# Mutating an antibody Fv against a RelE/ParE family toxin

The target was a RelE/ParE family toxin of a type II toxin-antitoxin system from Gemmataceae.

Target sequence: MSYAVVWAPTAERQLAAVWTAAADRAAVTAASAWLDKRLASDPLRFGRPIDSSVHRSGSFDGLGVEFEVIEDDKRVIVHGVFTVP

Starting Fv, numbered sequentially along each chain: VH: EVQLQESGPSLVKPSQTLSLTCSVTGDSITYYGASWIRKFPGNKLEYMGYINTLGLAYYHPSLKSRISITRDTSKNQYYLQLNSVTTEDTATYYCASSGDDVWGAGTTVTVSS VL: DIVLTQSPATLSVTPGDSVSLSCRASQSVEDYLHWYQQKSHESPRLLIKYTDQSLSGIPSRFSGSGSGTDFTLSINSVETEDFGMYFCQQDYSPIWTFGGGTKLEIK

Co-folded model of the target and the binder:
Amino acid sequence: MSYAVVWAPTAERQLAAVWTAAADRAAVTAASAWLDKRLASDPLRFGRPIDSSVHRSGSFDGLGVEFEVIEDDKRVIVHGVFTVP
Amino acid sequence: EVQLQESGPSLVKPSQTLSLTCSVTGDSITYYGASWIRKFPGNKLEYMGYINTLGLAYYHPSLKSRISITRDTSKNQYYLQLNSVTTEDTATYYCASSGDDVWGAGTTVTVSS
Amino acid sequence: DIVLTQSPATLSVTPGDSVSLSCRASQSVEDYLHWYQQKSHESPRLLIKYTDQSLSGIPSRFSGSGSGTDFTLSINSVETEDFGMYFCQQDYSPIWTFGGGTKLEIK
């Protein structure tokens, strides 16, 4: 059973800003799809804990996300988006 | 229990546009993504693209110039549009849930004159 | 594109035999390798995700192993319902690909 993936309004705005500024916008779109699918599949194995096992960050192809896993609701909330050098 | 079902024409003529619908029951698609996959004669599978929970679509580069994947959350449906089809687009088309763990039954599309 | 090469193309066995199906990637996919089963007239069914994680409801006779470029799906004591096609798939790269498949058939 897949997790629901919810991008908080702040994270959506940050993704839009990263996309708008990107030299290769298609790559940002591909990375966001990759991350979304990863979070839907097994979010607790993805990335590294920040301050708990369920508050995590991870990245793919220069795009990073900060997220929270709510196991009781089978839900992931993406709280932030950032670039990774 | 989430279920997916593909629908659309079984026969399309070359140069036309193939349009397919994936109808979802058992849960809302608002916070789930979906994949479109096709199986050619000869048992070859191709991952066509993915639409994420924001409605942003990623496409296989070989299809990028002629594919569109969209959704309508109010109808709980995903859509596939493939332009300028040829006989090489003859395949069984599947939609699958974001974890690729629930698949529709598939719909067979033949591209022929 | 990352090419996944499955071998053998066809594997003929008697029910009760134990078998191994190979998938080799043209470059490392880490553990981002997944296995599907497709029986005649059915949709593909995800069996194993991330190399060795069985999905709920998958019989324990199915197991996965490997890493990097070399992966194996093992079936202990094949049952008659297991005959069909088996595909590996990677989503490590932005271009997601499937292997060519192995047909498991009755001898």
């Amino acid at each position: 059973m897949s997790y629901a993936v919810v991008w908080a309004p702040t994270a959506e705005r940050q993704l839009a800003a990263v996309w708008t500024a990107a030299a290769d916008r298609a790559a940002v779109t591909a990375a966001s799809a990759w991350l979304d699918k990863r979070l839907a599949s097994d979010p607790l194995r993805f990335g590294r804990p920040i301050d708990s096992s369920v508050h995590r960050s991870g990245s793919f192809d220069g795009l990073g996300v900060e997220f929270e896993v709510i196991e009781d609701d089978k839900r992931v909330i993406v709280h932030g988006v950032f670039t990774v050098p | 229990e989430v279920q997916l079902q593909e629908s659309g024409p079984s026969l399309v003529k070359p140069s036309q546009t193939l349009s397919l619908t994936c109808s979802v029951t058992g849960d809302s698609i608002t916070y789930y993504g979906a994949s479109w996959i096709r199986k050619f004669p000869g048992n070859k599978l191709e991952y066509m693209g993915y639409i994420n929970t924001l409605g942003l679509a990623y496409y296989h580069p070989s299809l990028k110039s002629r594919i569109s994947i969209t959704r309508d959350t109010s109808k709980n449906q995903y859509y596939l549009q493939l332009n300028s089809v040829t006989t090489e687009d003859t395949a069984t088309y599947y939609c699958a849930s974001s974890g690729d763990d629930v698949w529709g039954a598939g719909t067979t599309v033949t591209v022929s004159s | 594109d990352i090419v996944l090469t499955q071998s053998p193309a066809t594997l003929s066995v008697t029910p009760g035999d134990s078998v191994s199906l190979s998938c080799r990637a043209s470059q490392s996919v880490e553990d981002y390798l997944h296995w599907y089963q497709q029986k005649s007239h059915e949709s593909p069914r995800l069996l194993i995700k991330y190399t060795d994680q069985s999905l709920s409801g998958i019989p324990s006779r199915f197991s996965g192993s490997g890493s990097g470029t070399d992966f194996t799906l093992s079936i202990n004591s094949v049952e008659t319902e297991d005959f069909g096609m088996y595909f590996c798939q990677q989503d490590y790269s932005p271009i997601w690909t499937f292997g060519g498949g192995t047909k498991l058939e009755i001898k």

Every structure and binding outcome here came from prediction, and none was measured.

## Heavy-chain S98N

With heavy-chain S98N, the complex was predicted to stay about as stable as before, and the starting design was retained. In CDR-H3, serine had only grazed the target, whereas asparagine hydrogen-bonded to the backbone of target Tyr3 and rested against Ala40. Heavy-chain Thr53, however, lost hydrogen bonds to target Trp7 and Asp36, which may have cancelled the gain.

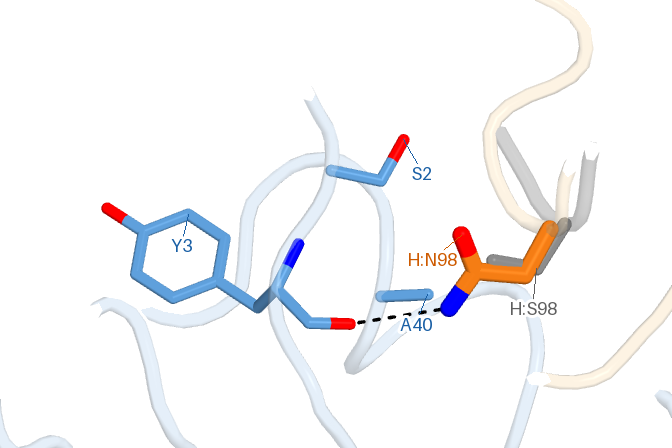
Heavy-chain S98N is shown with the old side chain in gray, the new one in orange and target Ser2, Tyr3 and Ala40 in blue. Dashes in these pictures mark polar contacts in a single prediction; the text counts only contacts that most of the models share.

## Heavy-chain Y32F and G99I

The heavy-chain Y32F/G99I mutant was predicted to bind far less tightly than the starting design and was dropped. Tyr32 in CDR-H1 had lain against target Tyr3 and Ala4, but phenylalanine, lacking the hydroxyl, held no steady contact. Ile99 added bulk to CDR-H3 against target Ser2. Either the lost contact or the loss of a small, flexible glycine could have been responsible.

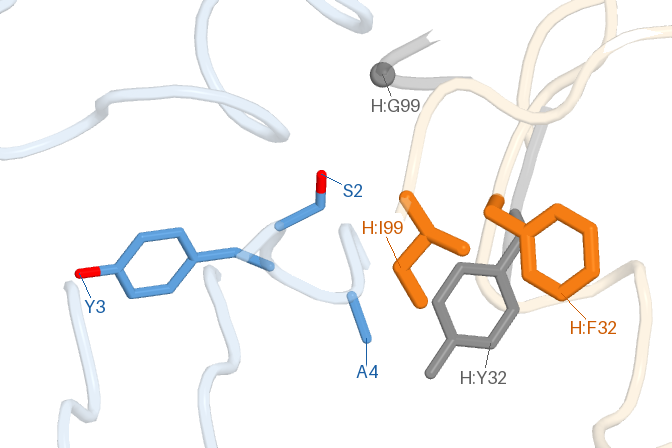
Heavy-chain Y32F and G99I appear near target Ser2, Tyr3 and Ala4, with the old binder laid onto the new pose.

## Heavy-chain Y32S with light-chain Y50K and S93E

Predicted affinity fell sharply when heavy-chain Y32S joined light-chain Y50K and S93E, so none was kept. Neither heavy-chain Ser32 nor light-chain Glu93 engaged the target steadily. Light-chain Tyr50 had hydrogen-bonded to target Arg38 and Ser41 and leaned on Arg45. Lysine traded all this for a salt bridge to target Asp42, while bringing its positive charge close to Arg45, probably a poor exchange.

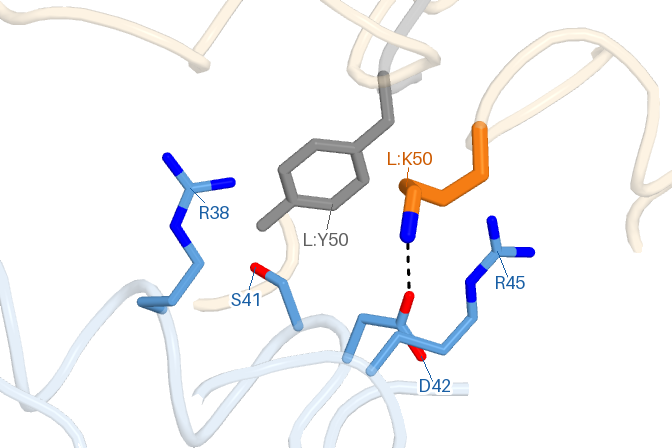
Light-chain Y50K is shown among target Arg38, Ser41, Asp42 and Arg45.

## Heavy-chain D101N with light-chain S93G

Heavy-chain D101N with light-chain S93G was harmful to modelled binding and was discarded. Asp101 in CDR-H3 had hydrogen-bonded to target Ser2, which the neutral asparagine merely brushed. Gly93 in CDR-L3 gained a backbone hydrogen bond to target Trp34, though glycine may also have loosened the loop. The two effects could not be separated.

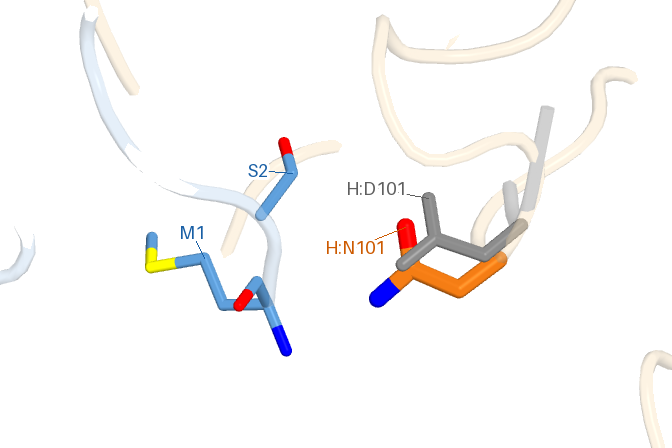
Heavy-chain D101N is shown beside target Met1 and Ser2.

## Light-chain Q53E

Against the starting design, the light-chain Q53E mutant was predicted to be an about equally good binder and was not adopted. This CDR-L2 glutamine had sat loosely near target Asp42 and Arg45. Glutamate formed a salt bridge with the arginine but approached the negative aspartate, so attraction and repulsion plausibly balanced.

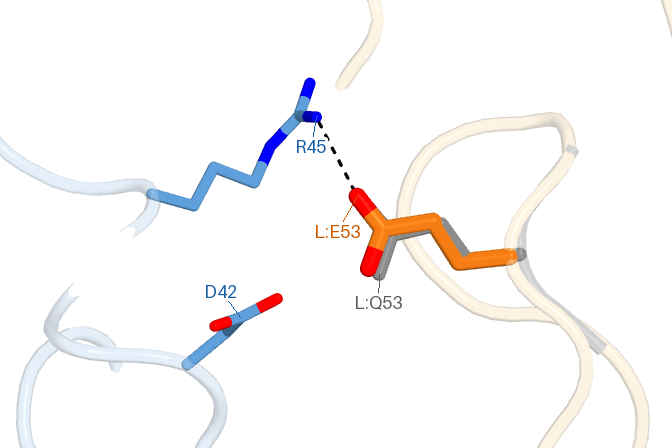
Light-chain Q53E is shown with target Asp42 and Arg45.

## Light-chain P94E

Light-chain P94E was estimated to boost binding, and this mutant became the best design so far. The CDR-L3 proline had rested against target Phe60, while glutamate sat near the like charge of target Asp61. These contacts did not explain the improvement.

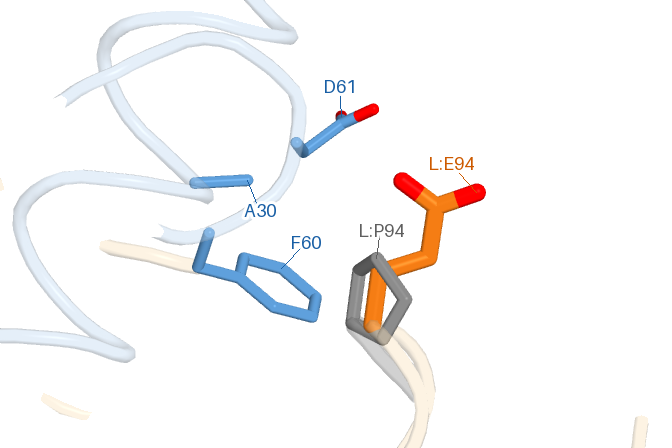
Light-chain P94E is shown near target Ala30, Phe60 and Asp61.

## Heavy-chain Y32R, N52H and S98N

Owing to heavy-chain Y32R, N52H and S98N, the modelled complex strengthened, and all three were carried forward. Heavy-chain Arg32 kept contact with target Ala4 and hydrogen-bonded to the side chain and backbone of Ser2. In CDR-H2, Asn52 had touched target Ala33 and Asp36. The larger histidine kept Asp36, reached target Trp7 and bonded to the backbone of target Ser32.

Heavy-chain Asn98 bonded to target Ser2 and the Tyr3 backbone. Since S98N alone had changed little, the gain probably required at least one of its partners.

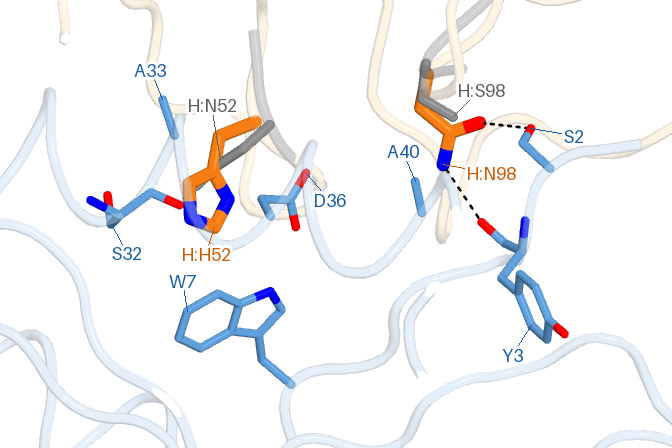
Heavy-chain N52H and S98N are shown with target Ser2, Tyr3, Trp7, Ser32 and Asp36.

## Heavy-chain Y50H and N98L

The heavy-chain Y50H/N98L mutant was predicted to bind less tightly than the best design so far and was set aside. Tyr50 in CDR-H2 had spanned Ala33, Asp36 and Lys37 on a target helix, hydrogen-bonding to Asp36, but the shorter histidine reached only Ala33. Heavy-chain Leu98 added packing along that helix yet lost the bond to the target Tyr3 backbone. The nonpolar contact apparently did not repay these losses.

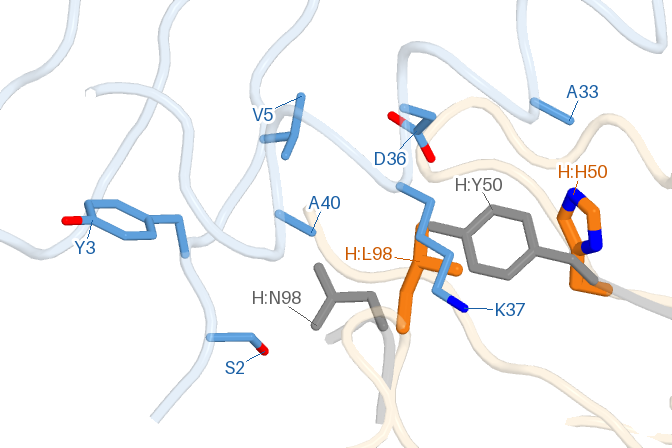
Heavy-chain Y50H and N98L are shown with target Tyr3, Ala33, Asp36, Lys37 and Ala40.

## Heavy-chain N98D with light-chain Y92W

With heavy-chain N98D and light-chain Y92W, computed affinity was roughly maintained, and neither was kept. Aspartate preserved the contacts with target Ser2 and Ala40, giving up the bond to Tyr3 while its own backbone bonded to target Lys37. Light-chain residue 92 held target Trp34 through its backbone both before and after, which may explain why another aromatic side chain was tolerated.

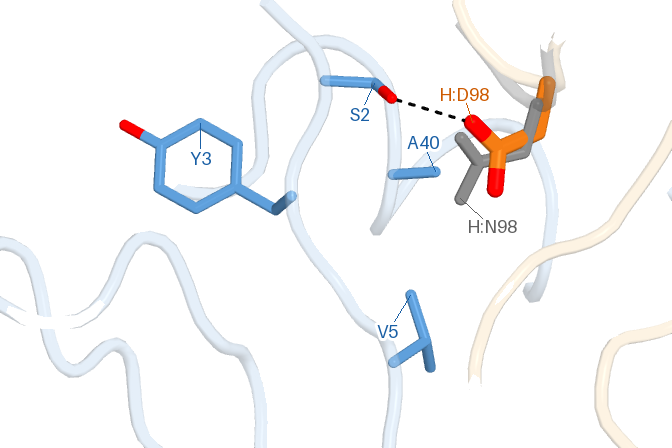
Heavy-chain N98D is shown near target Ser2, Tyr3, Val5 and Ala40.

## Light-chain Y32V

Light-chain Y32V was of little consequence to predicted binding and was not adopted. The CDR-L1 tyrosine had covered target Trp34 and Arg38, whereas valine scarcely reached Arg38. Light-chain Asp91 also lost its salt bridge to that arginine. The contacts did not reveal why these losses cost so little.

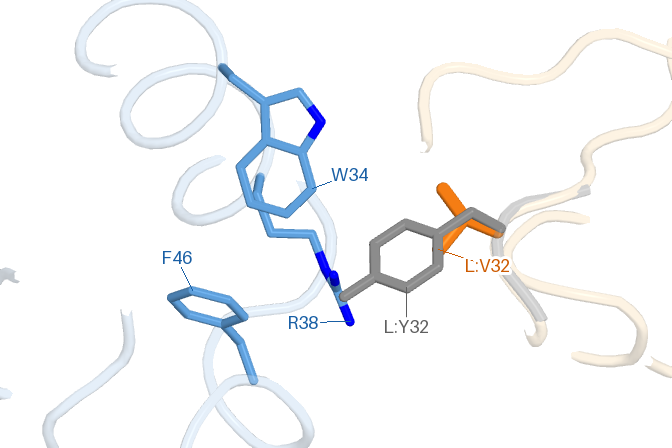
Light-chain Y32V is shown beside target Trp34, Arg38 and Phe46.

## Heavy-chain L56F with light-chain Q53I

Compared with the best design so far, the mutant carrying heavy-chain L56F and light-chain Q53I was predicted to be the stronger binder, and both mutations were kept. Leu56 in CDR-H2 had only skimmed target Leu15, Thr29 and Ser32, and phenylalanine settled against them. Light-chain Ile53 exchanged glutamine's hydrogen bond to target Asp42 for packing against Arg45, while light-chain Lys49 formed a salt bridge with that aspartate. Closer packing at either site could have contributed.

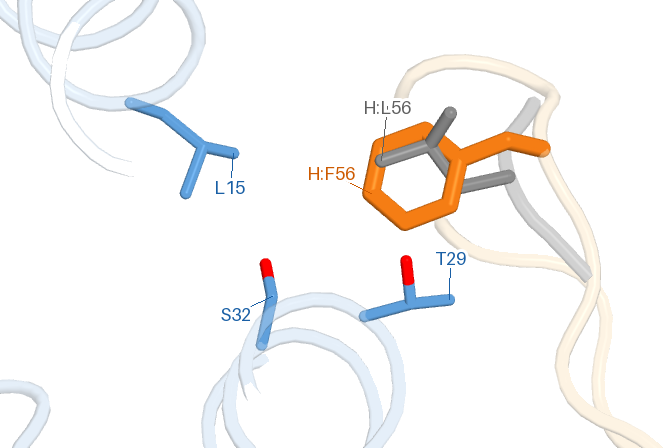
Heavy-chain L56F is shown with target Leu15, Thr29 and Ser32.

## Heavy-chain H52L

Heavy-chain H52L was estimated to diminish binding greatly, so histidine stayed. Its ring had fitted against target Trp7, Ser32 and Asp36 and hydrogen-bonded to the serine's side chain and backbone. Leucine, whose side chain cannot form hydrogen bonds, touched only target Ala33 and Asp36, and heavy-chain Phe56 lost contact with target Leu15. The site appeared to need polarity as well as bulk.

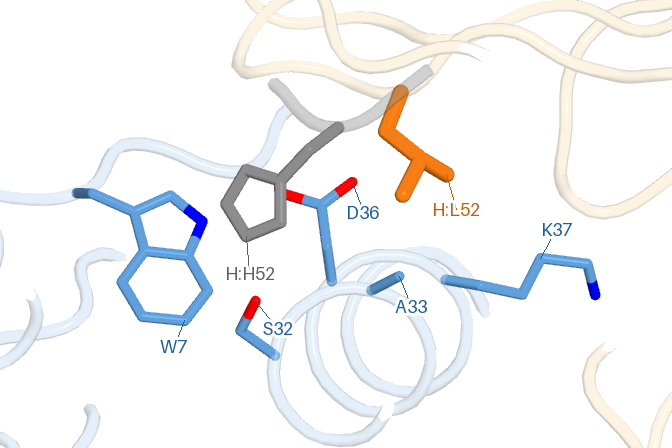
Heavy-chain H52L is shown among target Trp7, Ser32, Ala33 and Asp36.

## Heavy-chain Y50F and F56H with light-chain Y32S

With heavy-chain Y50F and F56H plus light-chain Y32S, the modelled complex weakened, and the mutant was dropped. Heavy-chain Phe50 preserved the packing but lacked the hydroxyl that had bonded to target Asp36. Heavy-chain His56, smaller and more polar than phenylalanine, made only glancing contact with target Leu15 and Ser32. Light-chain Ser32 lost its hold on target Trp34 and Arg38, but valine had been tolerated there, making the heavy-chain mutations the likelier causes.

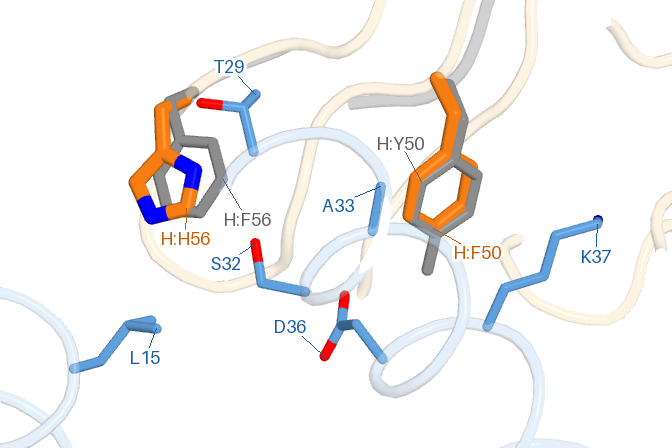
Heavy-chain Y50F and F56H are shown with target Leu15, Thr29, Ser32, Asp36 and Lys37.

## Heavy-chain F56W and G99Y with light-chain E94Q

Predicted affinity decreased with heavy-chain F56W and G99Y plus light-chain E94Q, and none was retained. Heavy-chain Trp56 kept target Leu15 and Ser32 but lost Thr29. Heavy-chain Tyr99 pressed against target Ser2, as isoleucine had earlier. Light-chain Glu94 by now lay against target Ala30 and Phe60, and glutamine removed the like charge near Asp61 but lost Phe60. Any of these changes could have mattered.

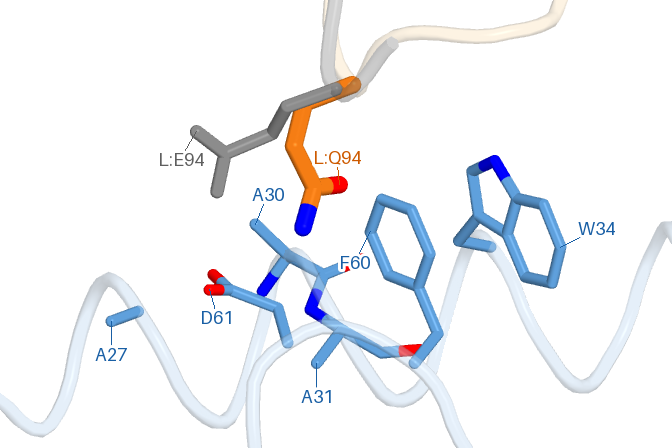
Light-chain E94Q is shown near target Ala30, Trp34, Phe60 and Asp61.

## Heavy-chain Y31G, S97Y and D101P

Together, heavy-chain Y31G, S97Y and D101P made little difference to computed binding and were not carried forward. Gly31 in CDR-H1 lost contact with target Val6 but kept the backbone hydrogen bond to Val5, which needs no side chain. In CDR-H3, neither Tyr97 nor Pro101 engaged the target steadily, although Asp101 had held target Met1 and Ser2. A new bond from heavy-chain Asp100 to the target Met1 backbone may have partly compensated.

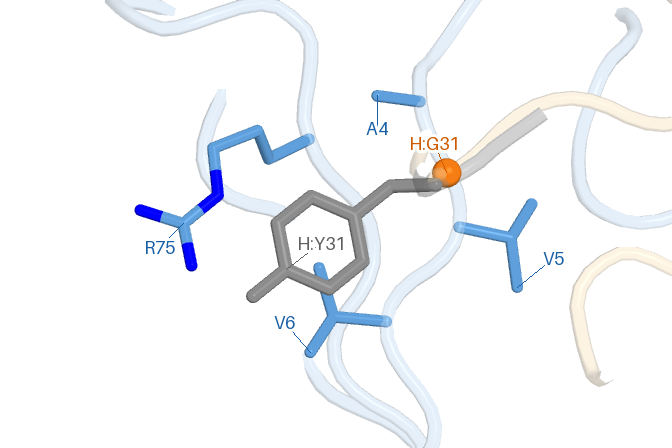
Heavy-chain Y31G is shown beside target Ala4, Val5, Val6 and Arg75.

## Heavy-chain H52N

Relative to the best design so far, the heavy-chain H52N mutant was predicted to be the weaker binder, and histidine again stayed. Restoring the original asparagine preserved contact with target Asp36 but gave up Trp7 and the hydrogen bonds to target Ser32. This reversion isolated one of three mutations that had arrived together, supporting a contribution from histidine itself. Asparagine cost less than leucine, perhaps because it remained polar.

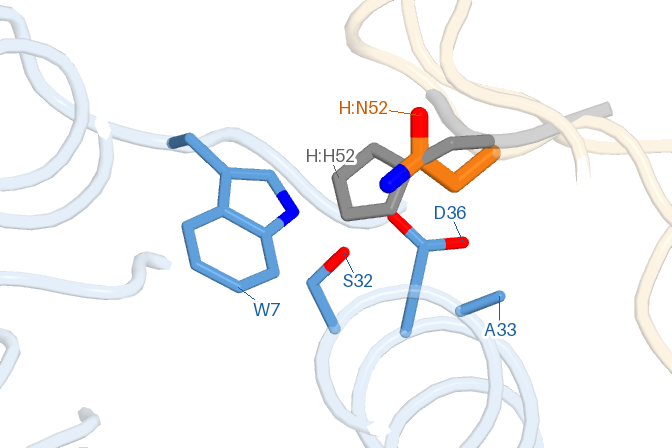
Heavy-chain H52N is shown with target Trp7, Ser32, Ala33 and Asp36.

## The final design

The best design overall combined heavy-chain Y32R, N52H, L56F and S98N with light-chain Q53I and P94E. It was predicted to bind far better than the starting Fv, and its interface was modelled with confidence.

Final sequence: VH: EVQLQESGPSLVKPSQTLSLTCSVTGDSITYRGASWIRKFPGNKLEYMGYIHTLGFAYYHPSLKSRISITRDTSKNQYYLQLNSVTTEDTATYYCASNGDDVWGAGTTVTVSS VL: DIVLTQSPATLSVTPGDSVSLSCRASQSVEDYLHWYQQKSHESPRLLIKYTDISLSGIPSRFSGSGSGTDFTLSINSVETEDFGMYFCQQDYSEIWTFGGGTKLEIK

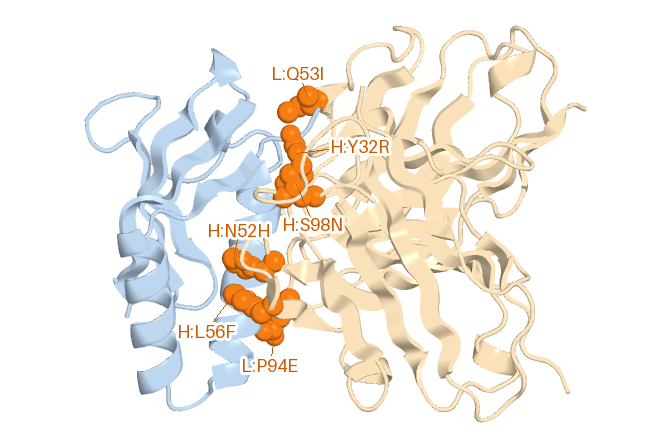
The whole final complex is shown with the target in pale blue, the binder in pale orange and the side chains that differ from the start as orange spheres.

## What this target wanted from a binder

The predictions most clearly favored histidine at heavy-chain 52, a polar ring that could touch target Trp7 while bonding to target Ser32. Evidence from combined mutations also favored phenylalanine at heavy-chain 56, against target Leu15 and Thr29, and tyrosine at heavy-chain 50, with its hydroxyl on target Asp36. Along the target's N-terminus, they favored hydrogen-bonding side chains: arginine at heavy-chain 32 and asparagine or aspartate at 98.

In the light chain, the favored design kept Tyr50 against target Arg38 and Ser41 and placed nonpolar Ile53 against target Arg45. Light-chain Glu94 helped for reasons that remained unclear. Salt bridges linked heavy-chain Asp100 and light-chain Asp31, Lys49 and Asp91 to the target, although these residues were never mutated.

The predictions argued against replacing heavy-chain His52 with leucine or asparagine. Less certainly, because the mutations came in groups, they disfavored bulky replacements for heavy-chain Gly99, phenylalanine or serine at heavy-chain 32, and the loss of Tyr50 from either chain. Heavy-chain 31 and light-chain 92, which bonded through their backbones, tolerated the side chains tried but brought no evident gain.